Client: How can an antibody grip a surface where greasy side chains sit among carboxylates, which are costly to bury without a partner? That is the problem posed by this carrier domain-containing protein from Novosphingobium sp.

The target sequence is: MPMSVDDAMAMFRDLLSELGREETAGRLSADTTVKELDLDSLEILEFLMLVDDRAGVEIEAEESGFDTSVGVLAELISQRSS

The starting antibody Fv is: VH: EVQLVQSGAEVKKPGASVKVSCKASGYTFTLDFIYWVRQAPGQGLEWIGEIALSGSSSNFNEKFKSRATLTVDTSTSTAYLELSSLRSEDTAVYYCARLVQGGYWGQGTLVTVSS VL: DIQMTQSPSSLSASVGDRVTITCKASQNIYSRLAWFQQKPGKAPKGLIYSASYLWSGVPSRFSGSGSGTDFTLTISSLQPEDFATYYCQQYSSTPHTFGQGTKVEIK

Backbone model:
Amino acid sequence: MPMSVDDAMAMFRDLLSELGREETAGRLSADTTVKELDLDSLEILEFLMLVDDRAGVEIEAEESGFDTSVGVLAELISQRSS
Amino acid sequence: EVQLVQSGAEVKKPGASVKVSCKASGYTFTLDFIYWVRQAPGQGLEWIGEIALSGSSSNFNEKFKSRATLTVDTSTSTAYLELSSLRSEDTAVYYCARLVQGGYWGQGTLVTVSS
Amino acid sequence: DIQMTQSPSSLSASVGDRVTITCKASQNIYSRLAWFQQKPGKAPKGLIYSASYLWSGVPSRFSGSGSGTDFTLTISSLQPEDFATYYCQQYSSTPHTFGQGTKVEIK
């Protein structure tokens, strides 16, 4: 199922809400960095696995860092979703 | 392949400080953390805190915030836990871990605090 | 702080038994619950995160379930290497907190 960038952003908001990060979900924009999500290690693990579950996209270690924007991640997911 | 190698056992007197190292080797994962827990003899696990390997983020158990410092030397991929004003109840095995990729743990560092 | 209470504190079982360990949180932690295994003198080992997802390399006889406040770890057919102490741990809020542990012993 192809996913647009906007769909990926909406999915990220849904995932953050599921993690109990409602305020972060509400403020999320394409310019928001991973660092600004303020997730701990187990939350990052959970987030990455939920992205794989829902979009069928595994984000590689080299493709993201704490300075990476959520918009860049959304673009990666949009390009690779099936 | 990730390995975590911790520094050796320490014996300290009350009031002293200890600095435990945890060297991550293998590959670098920029979204990973070094997760720190401790275990007093015969007891369960207690979370101390964690620090991103990039050095960009840290979270602490408030219980330890005034006495604990977490740092990372990014050039050597080595994380450090420093605990000051040691007390006898700080006697424990201190573990570091990386949980995001496969759940890797260091071998543990015994810190003994005795007069 | 969120308190995590495990049941039972210990149990004796034979190889091949189905083992169930429960963990209760003092407040809603959604599905933000991990299970760890620890053998004497060894570091803990991750088994389950997000209540039901297995860490890489964990045998499929381990499974987790639950959400909210009530969680279960199940070992479908206990193996000799499974005799250990098991800890649940919540990561819904800081500080992350562990249950007191459940020791699984040879009958």

Consultant: All structures and outcomes here are computed, not measured, with each effect judged by comparing modelled interfaces. H: and L: mark the antibody's heavy and light chains, numbered sequentially along each; unprefixed residues are the target's.

Client: The first candidate combines H:S57Y and L:R32S. H:S57 has no lasting contact, while L:R32 salt-bridges E43, hydrogen-bonds to the L19 backbone and lies near R21. What happens?

Consultant: The pair is predicted to improve binding and becomes the baseline. H:Y57 grazes D38 and L39, and L:S32 grazes L19 and E46. Nearby, L:Y30 gains L19 and L:Y91 gains E43. Relieved repulsion from R21 and repacking may outweigh the lost salt bridge.

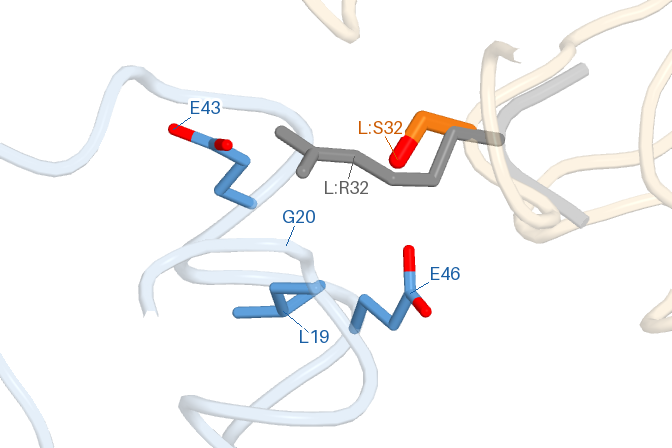
L:R32S beside L19, G20, E43 and E46, with the old side chain gray, the new one orange and target residues blue. Dashes in these pictures mark polar contacts in a single prediction; the text goes by what most predictions agree on, which may be fewer bonds.

Client: What about H:L31G with H:S58K? H:L31 rests on G65 and F66; H:S58 has no steady partner.

Consultant: This is far inferior by the score. The glycine hardly reaches F66, the lysine finds no partner, and neighboring loop residues lose contacts with A61 and L48. Stripping the leucine probably leaves a gap and loosens the loop.

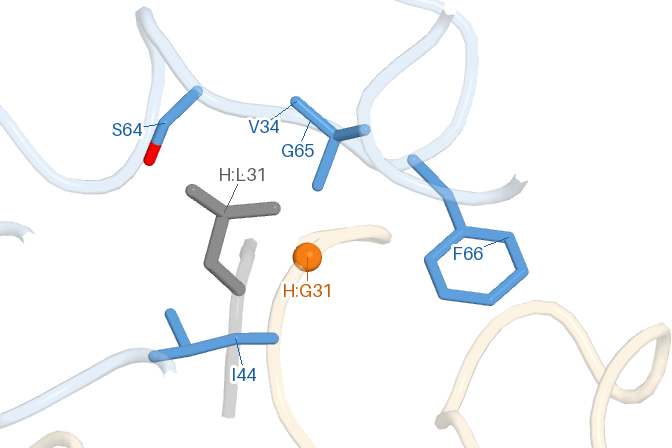
H:L31G near S64, G65 and F66.

Client: And H:T30S plus L:T94R? H:T30 hydrogen-bonds to the backbones of A61 and S64, while L:T94 makes no regular contact.

Consultant: They are expected to enhance affinity, and both join the baseline. The serine keeps those bonds. L:R94 salt-bridges D38 and D40, while H:Y57 and H:N59 gain hydrogen bonds to the same loop. Pairing with both aspartates likely helps, despite the proximity of R21.

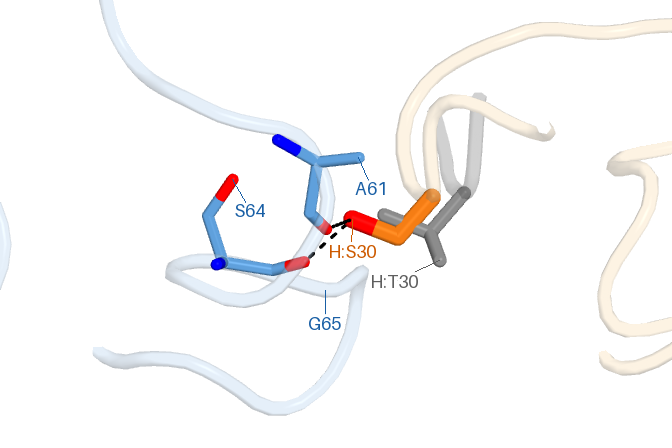
H:T30S beside A61, S64 and G65.

Client: Suppose we take H:Y27H and L:Y30H. The first tyrosine touches A61, the second L19 and G20.

Consultant: The score is essentially unchanged, so the baseline stays. H:H27 lets go of the target and L:H30 keeps only G20, suggesting the lost contacts contribute little.

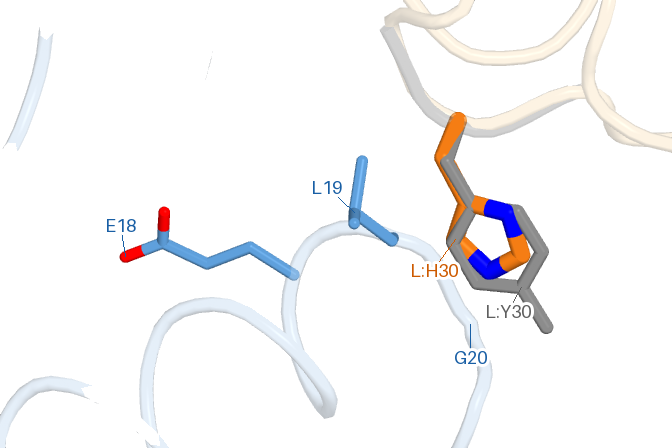
L:Y30H near E18, L19 and G20.

Client: How do H:F33S and L:Y49M fare? H:F33 covers D40, S41 and F66; the framework residue L:Y49 lies against L45 and M49.

Consultant: They are computed to be unfavorable. The serine only brushes S41 and F66, and the methionine keeps L45 but trades M49 for E46. Losing the broad aromatic faces plausibly weakens packing, though either mutation could be responsible.

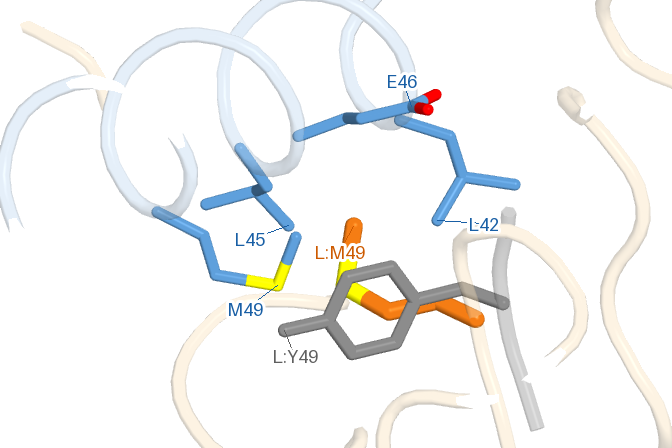
L:Y49M beside L45, E46 and M49.

Client: Now H:L99W with H:V100T, where the leucine contacts L42 and the valine S41 and I44?

Consultant: That candidate is predicted to impair binding. The antibody shifts on the target, the tryptophan scarcely meets L42, and the threonine loses I44. The indole may fit poorly, and a hydroxyl is a poor match for isoleucine.

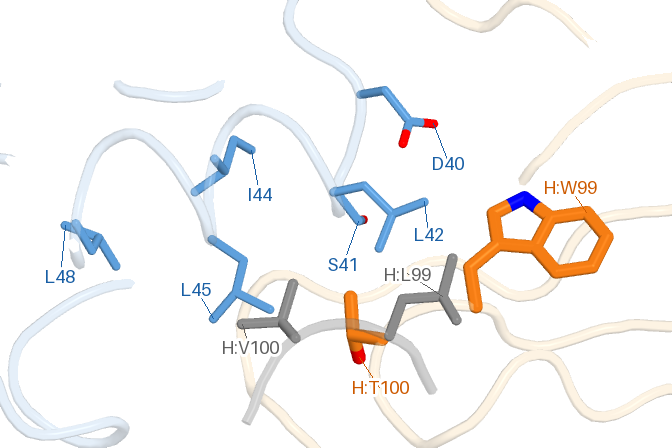
H:V100T and H:L99W near S41, L42 and I44.

Client: Consider H:Y35Q, H:L99V and L:Y91K. H:Y35 skims S41, H:L99 meets L42, and L:Y91 sits against L42, E43 and E46, hydrogen-bonding to the last.

Consultant: The trio is computed to be strongly unfavorable. No reliable binding arrangement emerges, so new contacts cannot be read. Altering two partners of L42 at once may undermine the hydrophobic center.

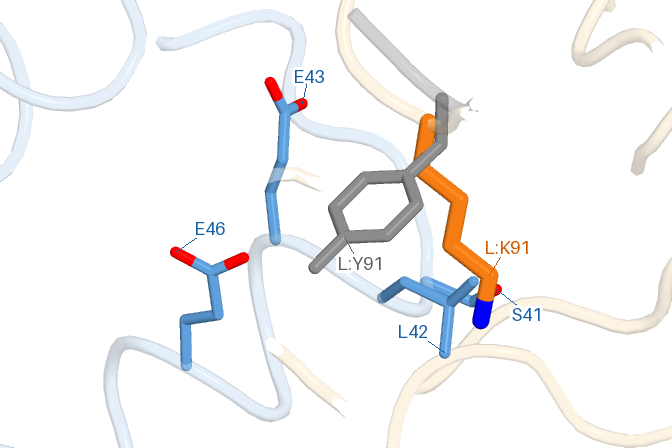
L:Y91K, overlaid on the earlier design's pose, near L42, E43 and E46.

Client: What of H:V100L, L:S31R and L:Y53R? H:V100 touches S41 and I44, L:S31 grazes E46, and L:Y53 leans on M49.

Consultant: This set is superior by the score and is carried into the baseline. The longer leucine also reaches L45. L:R53 keeps M49 and adds a salt bridge to D53, while L:R31 still only grazes E46. Fuller hydrophobic packing and the new charge pair could both contribute.

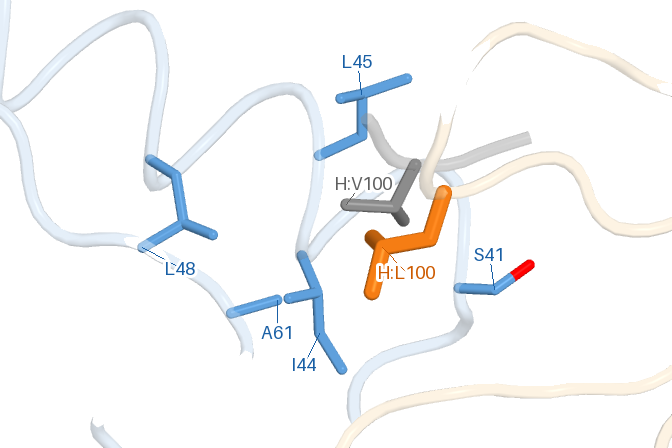
H:V100L beside S41, I44 and L45.

Client: Then H:L31T and H:Y57H? H:L31 spans S64, G65 and F66. H:Y57 now contacts K35, D38 and F66, with hydrogen bonds to D38 and the L39 backbone.

Consultant: Predicted binding is about the same, and neither is adopted. The histidine retains only F66. The threonine holds G65 and F66 and hydrogen-bonds to the A61 backbone, which may offset the losses.

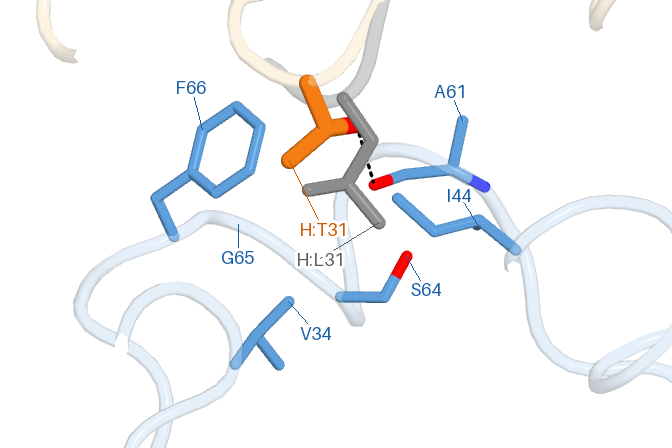
H:L31T near A61, G65 and F66.

Client: What if H:Y57H, replacing that same tyrosine, accompanies L:S50Y? L:S50 hydrogen-bonds to E46.

Consultant: Expected affinity hardly moves, leaving the baseline in place. H:H57 touches K35 and F66. L:Y50 gives up the hydrogen bond but lies across E46, M49 and L50. Either added packing compensates, or the lost hydrogen bonds matter little.

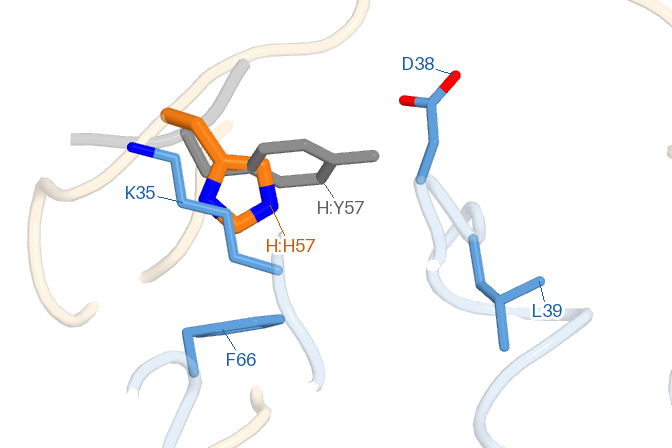
H:Y57H near K35, D38, L39 and F66.

Client: How about H:F29E and L:Y49K? H:F29 rests on A61 and E62, and L:Y49 on L45 and M49.

Consultant: They are expected to reduce affinity sharply. The glutamate hydrogen-bonds to the E62 backbone but sits near its negative charge. The lysine still contacts L45 and M49, bringing a charge to nonpolar surface. Repulsion and the cost of shedding water are both plausible causes.

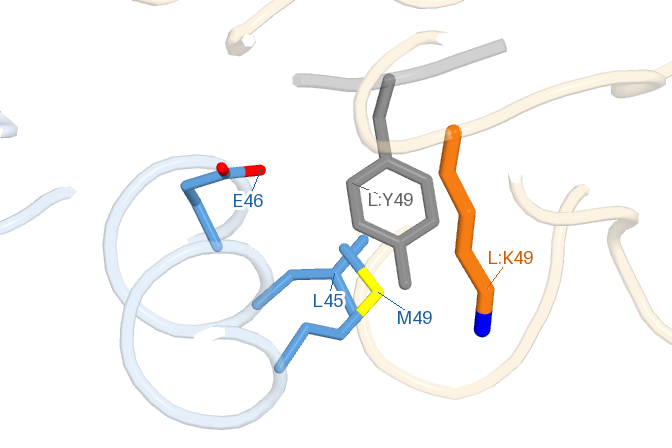
L:Y49K beside L45, E46 and M49.

Client: And H:F33W with H:E50Q? H:F33 contacts S41, I44 and F66. H:E50 lies near the like-charged D40 and hydrogen-bonds to both the side chain and backbone of S41.

Consultant: Binding is predicted to be greatly impaired. The tryptophan loses I44, the glutamine bonds to D40 instead of S41, and H:Y57 loses contacts with D38. A carboxylate accepts hydrogen bonds well, so anchoring S41 may be worth the nearby repulsion.

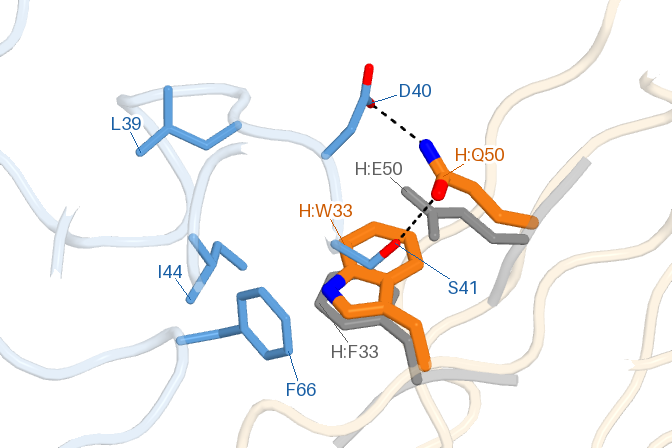
H:F33W and H:E50Q near D40, S41, I44 and F66.

Client: Take H:F33W alongside H:A52V and H:L100V. Besides the phenylalanine's contacts, H:A52 touches F66 and H:L100 reaches S41, I44 and L45.

Consultant: The combination is inferior by the score. H:W33 keeps all the phenylalanine's partners and H:V52 keeps F66, but H:V100 retains only S41. The shorter reach may hurt, as may crowding around F66.

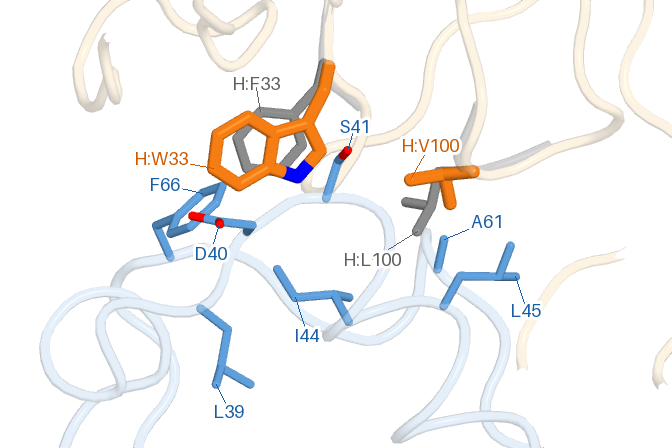
H:F33W and H:L100V near S41, I44, L45 and F66.

Client: What do H:F29V and H:L99Y do? The originals contact A61 and E62, and L42, respectively.

Consultant: They are computed to be roughly neutral and are not retained. The valine keeps A61 and the tyrosine keeps L42, so both positions seem to allow some change in size. H:L100 loses I44 and L45 without a net penalty, which the contacts do not explain.

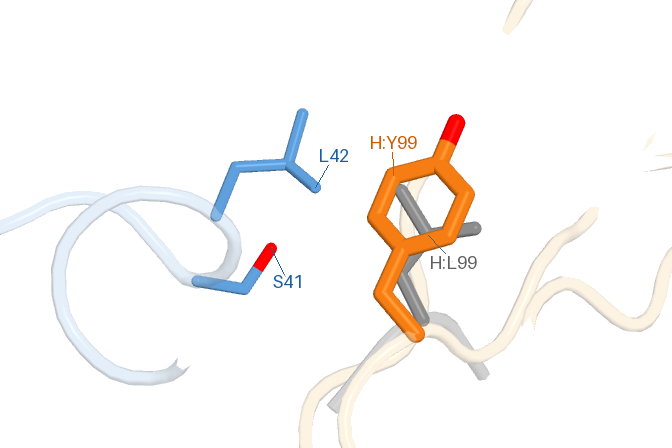
H:L99Y beside S41 and L42.

Client: And H:L31I with L:Y91L? H:L31 lies along S64, G65 and F66; L:Y91 touches L42 and E43 and hydrogen-bonds to E46.

Consultant: The result is far inferior by the score, with no trustworthy placement on the target. Leucine cannot supply the tyrosine's hydrogen bond. Since H:L31T is tolerated in another pairing, I suspect L:Y91L more, though it is not isolated.

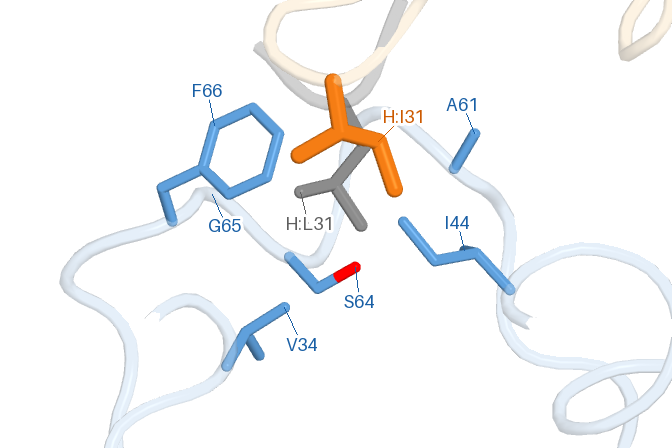
H:L31I near S64, G65 and F66.

Client: Which design comes out best overall?

Consultant: The baseline carrying H:T30S, H:S57Y, H:V100L, L:S31R, L:R32S, L:Y53R and L:T94R. It is far superior to the start by the score, and its interface is modelled with confidence.

Its sequence is: VH: EVQLVQSGAEVKKPGASVKVSCKASGYTFSLDFIYWVRQAPGQGLEWIGEIALSGSYSNFNEKFKSRATLTVDTSTSTAYLELSSLRSEDTAVYYCARLLQGGYWGQGTLVTVSS VL: DIQMTQSPSSLSASVGDRVTITCKASQNIYRSLAWFQQKPGKAPKGLIYSASRLWSGVPSRFSGSGSGTDFTLTISSLQPEDFATYYCQQYSSRPHTFGQGTKVEIK

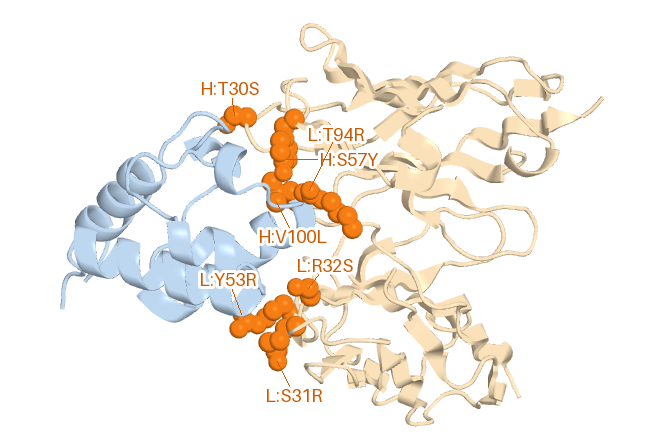
The whole final complex, target pale blue and binder pale orange, with side chains that differ from the start as orange spheres.

Client: So what does this target want from a binder?

Consultant: The predictions favor nonpolar cover for L42, I44, L45, M49 and F66: phenylalanine at H:33, leucine at H:100, leucine or tyrosine at H:99, leucine or threonine at H:31, and tyrosine at L:49. Among the polar contacts, they favor L:Y91 bonding to E46, H:E50 anchoring S41, and arginines at L:94 and L:53 facing D38, D40 and D53.

They argue against glycine at H:31, serine or tryptophan at H:33, tryptophan at H:99, an acid beside E62, and replacing L:Y49, L:Y91 or H:E50. Because the mutations come in groups, each preference is an inference, but positive charge appears most useful where it meets a carboxylate and leaves the hydrophobic packing intact.